Designing a minibinder against an archaeal molybdopterin synthase sulfur carrier subunit

The target was the molybdopterin synthase sulfur carrier subunit of a Thermoproteota archaeon.

Target sequence: MPLVKVKLYMSFREIAGSEEISLYLPDGATVADMLEEISKELPELGRRIEKEDYILMKGGRWPKPHEKLSEGDEFALFPPVGGGSPEVL

Starting binder: MSKEEKKLLKKLAKLLKDMKNATNNKEIKEFLKFARDILEDFVDGDIEIDAEDIKQMKKVLKILEKNAFPQRGGDIKELAKKLKKVIEELEKEQ

Computed backbone of the complex, before any changes:
């Protein structure tokens, strides 16, 4: 049952009230399964994910939806800045 | 990956570095660092780019275009235009 961490950035931190989420997922679970689990735990963030209003990164690549999760995987989840803060970026 | 694609990816990585150096926003600097590292890993690992990778590059571009402001955004605006052209050329190589 892999443990994965998802670091949240920008307005996603405010939506979640946290800088990161830790998830336990069944063996063989995928990146798509991880995003679905995030959506269940944090419905406000889940609505952004359903609209594809995010960029998901994992050290050195954009992970594919069908990619299987491994124990200790760390992801970064960013919003496209269109709905969040109008501050200079 | 082809020699032309590798050249375009190196150009994208340099543009992201220049944008990172042009902004004072810490979270945007970190975002650009992640994006640049991904492109460098494609080049270093000789990894093929697919349509999903192009989609993600287009999302990066849209974030940068939305956040270019006139008083700080002169150089960033020009860099975003160059990014767009390079992404379009990569899409043709598909």
């Amino acid at each position: 049952m892999p443990l994965v961490k998802v670091k949240l950035y920008m307005s996603f931190r405010e939506i979640a009230g946290s800088e990161e989420i830790s998830l336990y997922l069944p063996d063989g679970a995928t990146v798509a399964d991880m995003l679905e689990e995030i959506s269940k735990e944090l419905p406000e963030l889940g609505r952004r994910i359903e609209k594809e209003d995010y960029i998901l990164m994992k050290g050195g690549r954009w992970p594919k939806p069908h990619e299987k999760l491994s124990e200790g995987d760390e992801f970064a989840l960013f919003p496209p800045v269109g709905g969040g803060s109008p501050e200079v970026l | 990956m082809s020699k032309e694609e590798k050249k375009l990816l190196k150009k994208l990585a340099k543009l992201l570095k220049d944008m990172k150096n042009a902004t004072n926003n810490k979270e945007i600097k970190e975002f650009l660092k992640f994006a640049r590292d991904i492109l460098e890993d494609f080049v270093d690992g000789d990894i093929e780019i697919d349509a999903e990778d192009i989609k993600q590059m287009k999302k990066v571009l849209k974030i940068l275009e939305k956040n270019a402001f006139p008083q700080r955004g002169g150089d960033i605006k020009e860099l975003a235009k160059k990014l767009k052209k390079v992404i379009e050329e990569l899409e043709k190589e598909q």

All structures and binding effects were computed, not measured, and may be mistaken.

1. Mutating F to L at position 42 and K to S at 66 was predicted to leave the binder sticking about as before. L42 lost the aromatic ring's contact with target W62, while position 66 only grazed the target in either form. The starting design remained the incumbent.

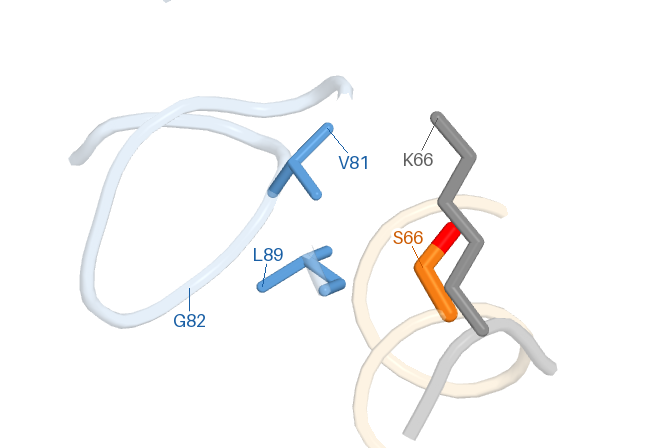
K to S at 66 near target V81, G82 and L89, with the old side chain gray, the new one orange and target residues blue. Dashes in these pictures mark polar contacts in a single prediction; some don't hold up in repeat predictions, and the text doesn't count them.

2. Adding E to D at position 27, F to L at 31, K to R at 58 and I to L at 63 was expected to tighten binding. D27 kept the salt bridge to target R13 and also met Y9. L31 still lay against target M57 and F78 but left I55, which binder V60 now touched. L63 reached target M10 and made a backbone hydrogen bond with P80; R58 made no lasting contact. The nonpolar surfaces may have fitted better, though no mutation was isolated. This variant became the incumbent.

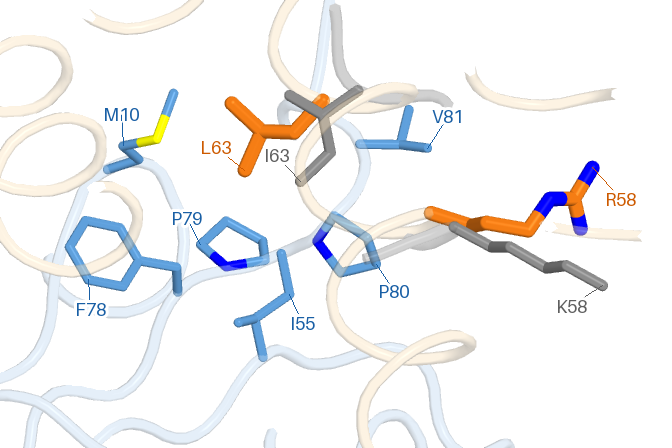
I to L at 63 and K to R at 58, with target M10, I55, F78 and P80.

3. With D to S at position 53, K to N at 62 and N to H at 67, modelled engagement was worse than the incumbent's. S53 still touched target W62 but lost the salt bridge to K64, a plausible cost of removing the charge. N62 had no stable contact, and H67 exchanged target L89 for M10. The variant was dropped.

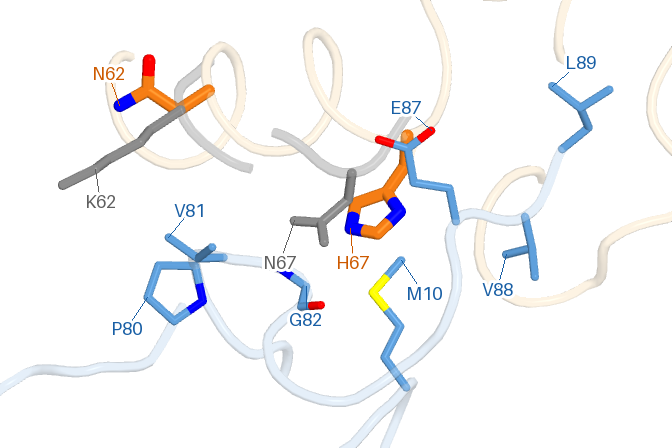
N to H at 67 and K to N at 62, with target M10, P80, V81 and L89.

4. Mutating K to Q at position 14 and I to M at 28 left the predicted grip about the same. Position 14 lay outside the interface, and M28 rested against target M10 as isoleucine had, suggesting that either nonpolar side chain served. The incumbent stayed.

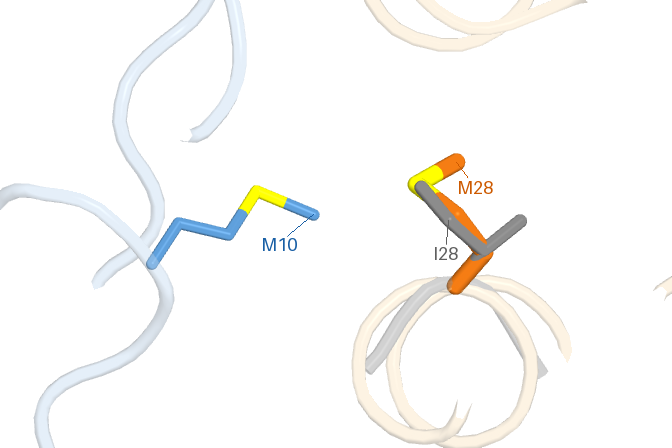
I to M at 28 beside target M10.

5. Introducing D to G at position 27, E to Q at 30, A to M at 35 and D to S at 53 was expected to weaken binding. The salt bridges to target R13 and K64 disappeared, as did the hydrogen bond from position 30 to target Y9. M35 reached target W62, but this apparently could not offset the polar losses. None was kept.

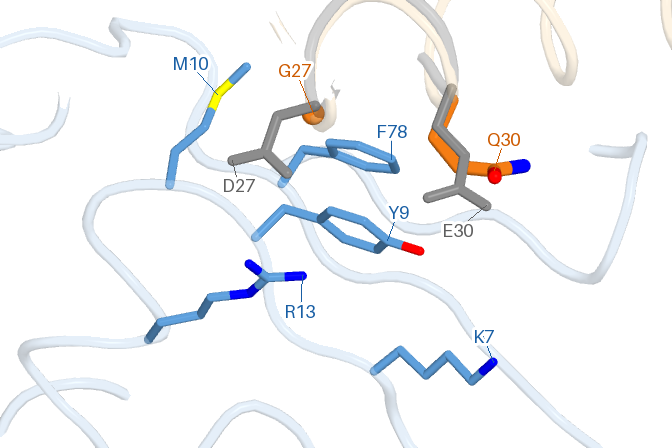
D to G at 27 and E to Q at 30, with target K7, Y9, M10 and R13.

6. With F to H at position 34, D to E at 41, and K to R at both 59 and 66, predicted engagement matched the incumbent's. H34 kept target M57 and A76 but lost G59 and F78. E41 settled against target G60, R59 added a salt bridge to target E52, and R66 remained peripheral. Gains and losses may have cancelled, and the incumbent stood.

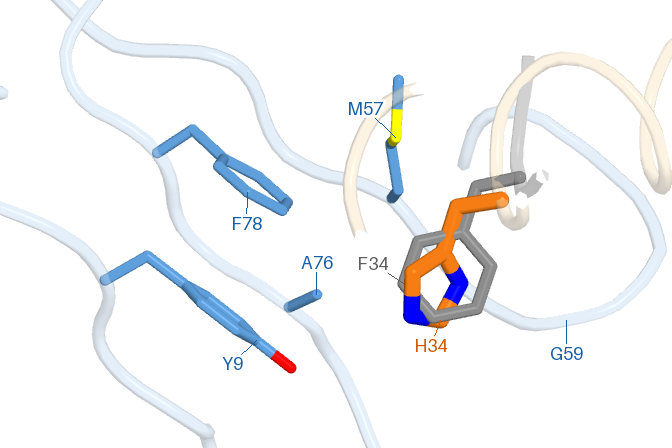
F to H at 34, with target M57, G59, A76 and F78.

7. Mutating F to L at position 34, Q to N at 56 and K to H at 66 made the binder stick more tightly in the prediction. L34 touched less of the target than phenylalanine had but, unlike histidine, retained both M57 and F78, so a compact hydrophobe seemed sufficient. N56 stayed on target W62, and H66 made firmer contact with V81. All were carried forward.

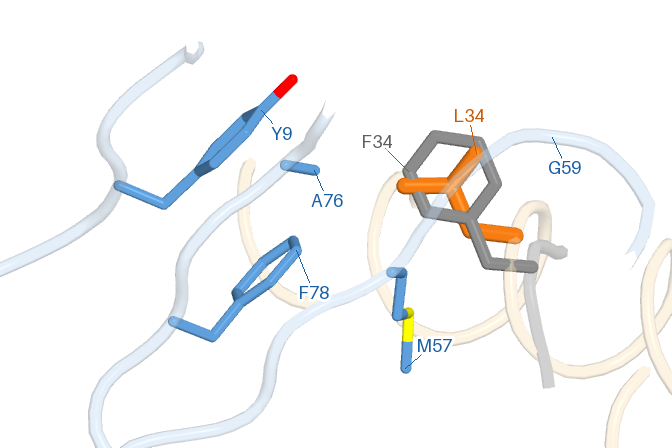
F to L at 34, with target M57, A76 and F78.

8. Adding I to L at position 38, D to I at 50 and K to R at 59 weakened the computed binding. L38 gained target M57 and a backbone hydrogen bond with G60. However, binder positions 50 and 53 both lost their salt bridges to target K64, and R59 lacked the hydrogen bond to the backbone of target Y54. Since arginine had been tolerated in variant 6, the unpaired K64 was the likelier cause. The incumbent was retained.

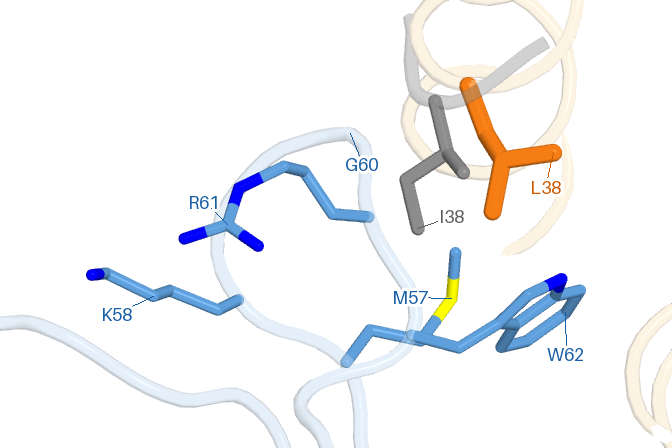
I to L at 38, with target M57, G60, R61 and W62.

9. With L to V at position 31, D to Y at 41 and M to R at 57, predicted engagement was far worse than the incumbent's. No reliable binding arrangement emerged, so new contacts could not be read. The original residues had met target M57 and F78, G60, and W62, respectively. Shortening one hydrophobe and replacing another with a charge may have undermined the nonpolar center. The variant was discarded.

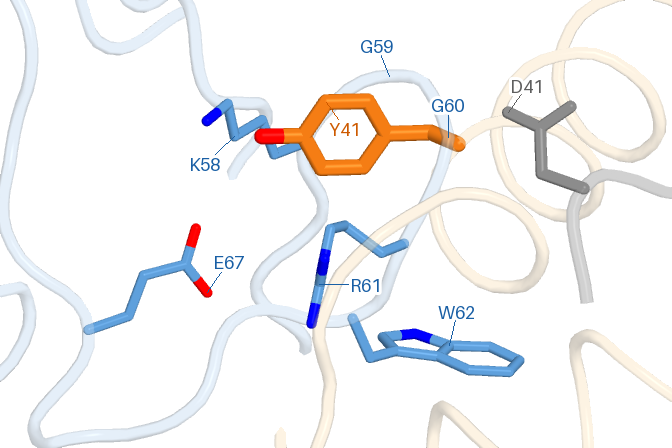
D to Y at 41, laid onto the earlier design's pose, with target G60, R61 and W62.

10. Mutating L to I at position 31, F to M at 42 and L to P at 63 was predicted to make the binder stick far less tightly. Again, its placement was uncertain. Binder L63 had touched target M10, I55, F78, P80 and V81, and proline, lacking an amide hydrogen, could have distorted that helix. The β-branched I31 might also have fitted poorly. The incumbent stayed.

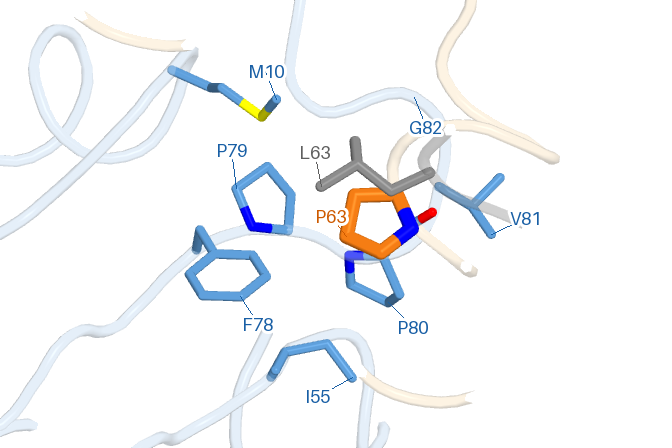
L to P at 63, with target M10, I55, F78, P80 and V81.

11. Adding E to D at position 30, D to N at 41 and K to N at 62 was expected to tighten binding. D30 formed a hydrogen bond with target Y9, and N41 formed one with the backbone of target G60. These short polar side chains may have outweighed the losses, which included binder D27's hydrogen bond to target M10 and close contact between position 62 and target V81. This became the incumbent.

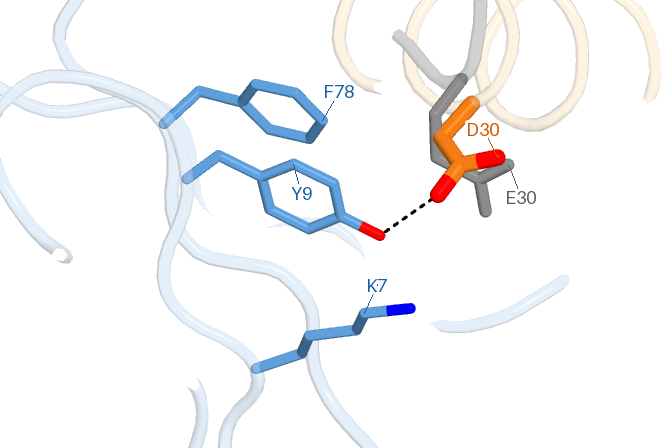
E to D at 30, with target K7, Y9 and F78.

12. With A to Y at position 35 and P to M at 70, modelled engagement surpassed the incumbent's. Alanine had only brushed target M57, whereas Y35 lay against W62, an indole well suited to an aromatic partner. Binder I38 also gained target M57. M70 made no lasting contact, though replacing a helical proline could have helped indirectly. Both mutations were kept.

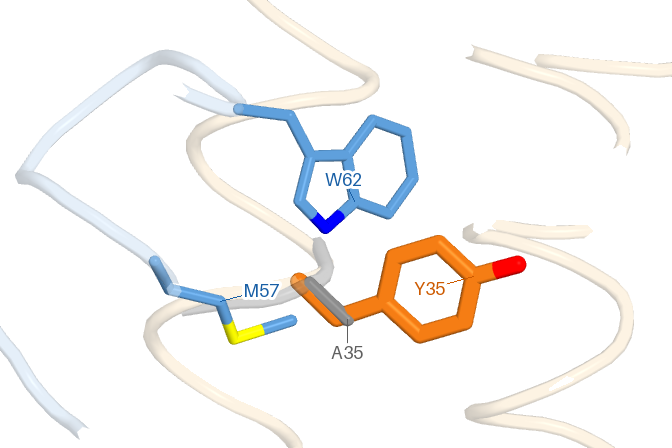
A to Y at 35, with target M57 and W62.

13. Mutating E to R at position 4, D to K at 37 and F to M at 42 left predicted binding about unchanged. R4 lay away from the target, K37 leaned on target G60, and M42 skimmed W62. This tolerance suggested that M42 had not been the main problem in variant 10. The incumbent remained.

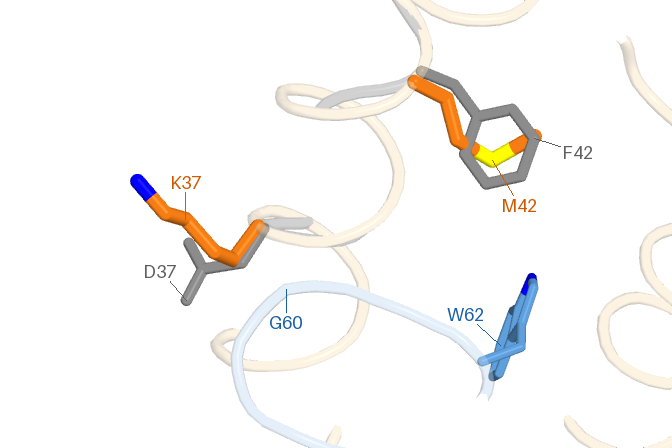
D to K at 37 and F to M at 42, with target G60 and W62.

14. Introducing I to D at position 38, N to T at 41 and D to W at 53 was expected to weaken binding. D38 hydrogen-bonded to the backbone of target G60 but gave up M57, R61 and W62, probably a poor exchange on a largely nonpolar patch. T41 lost its hold on target G60, and W53 traded the K64 salt bridge for contact with target W62. The variant was dropped.

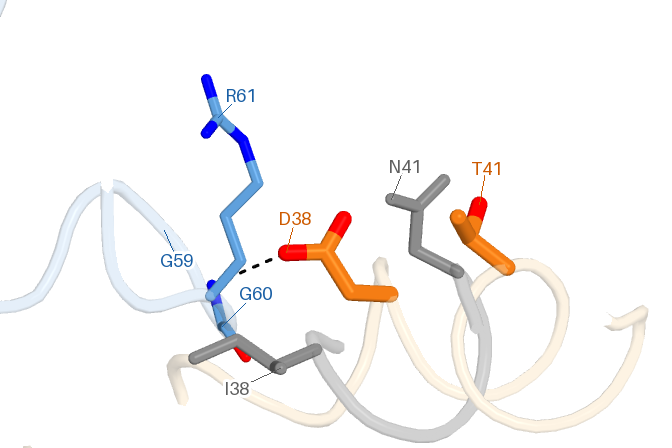
I to D at 38 and N to T at 41, with the old binder laid onto the new pose beside target G59, G60 and R61.

15. With L to V at position 61 and D to K at 75, computed engagement fell below the incumbent's. Neither position held a stable target contact before or after, so the interface offered no explanation. Neither mutation was kept.

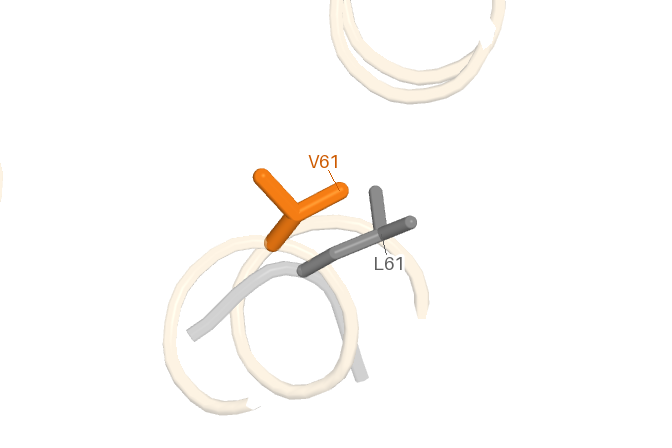
L to V at 61, with no target residue close enough to draw.

16. Mutating L to W at position 31, M to F at 57 and H to L at 66 loosened the predicted grip. W31 left target M57 and spread toward P80, V81 and the C-terminal V88 and L89. F57 stayed on target W62, while L66 only grazed V81. The binder shifted, and its D27, I28 and D30 lost interactions with target Y9 or M10, suggesting that the large ring had displaced it. The incumbent stood.

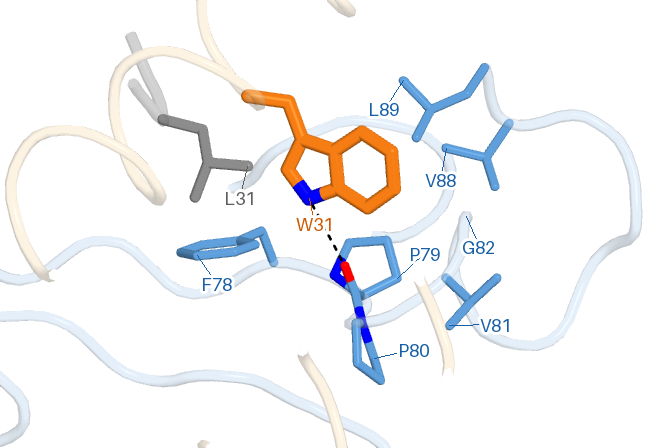
L to W at 31, with target F78, P80, V81, V88 and L89.

17. Adding D to S at position 27, I to F at 28, K to E at 55 and N to I at 56 was expected to weaken binding greatly. S27 left target Y9 and offered R13 a hydrogen bond in place of a salt bridge. F28 lost target M10, and E55 lost the salt bridge to target E52, whose charge it now shared. I56 still met target W62. These losses probably compounded, and the variant was rejected.

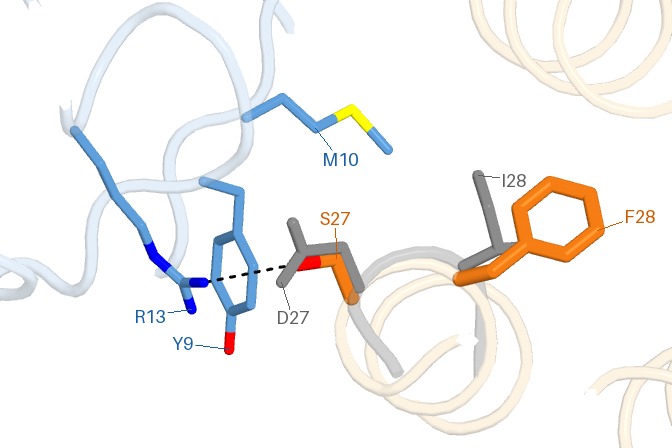
D to S at 27 and I to F at 28, with target Y9, M10 and R13.

The best design was variant 12, which combined the mutations of variants 2, 7, 11 and 12. It was predicted to bind far better than the starting design, with a confidently modelled interface.

Final binder: MSKEEKKLLKKLAKLLKDMKNATNNKDIKDLLKLYRDILENFVDGDIEIDAEDIKNMRKVLNLLEHNAFMQRGGDIKELAKKLKKVIEELEKEQ

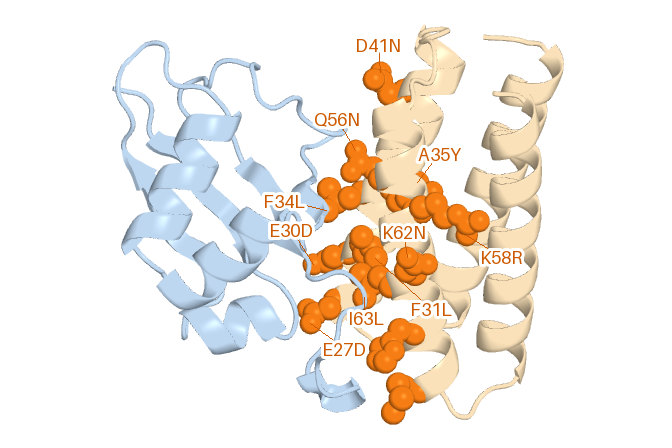
The final complex, with the target pale blue, the binder pale orange and side chains that differ from the start as orange spheres.

The predictions favored a nonpolar center of moderate-sized side chains, although mutations always came in groups and individual roles remained inferences. Binder L31 and L34 covered target M57 and F78, while I28 and L63 met target M10. Binder Y35, I38, N56 and M57 surrounded target W62, and V60 and H66 touched target I55 and V81, respectively.

Around this center, they favored complementary polar groups: acids at binder 27 for target R13, at 30 for K7 and Y9, and at 50 and 53 for K64. Lysines at binder 55 and 59 suited target E52 and the nearby backbone, and asparagine at 41 suited the backbone of target G60.

The predictions disfavored variants that removed the acid at binder 27, 50 or 53, reversed the charge at 55, or put a charge at 38 or 57. The same held for V, I or W at 31, F at 28 and proline at 63. More contact did not ensure better predicted binding, nor were changes away from the interface always harmless.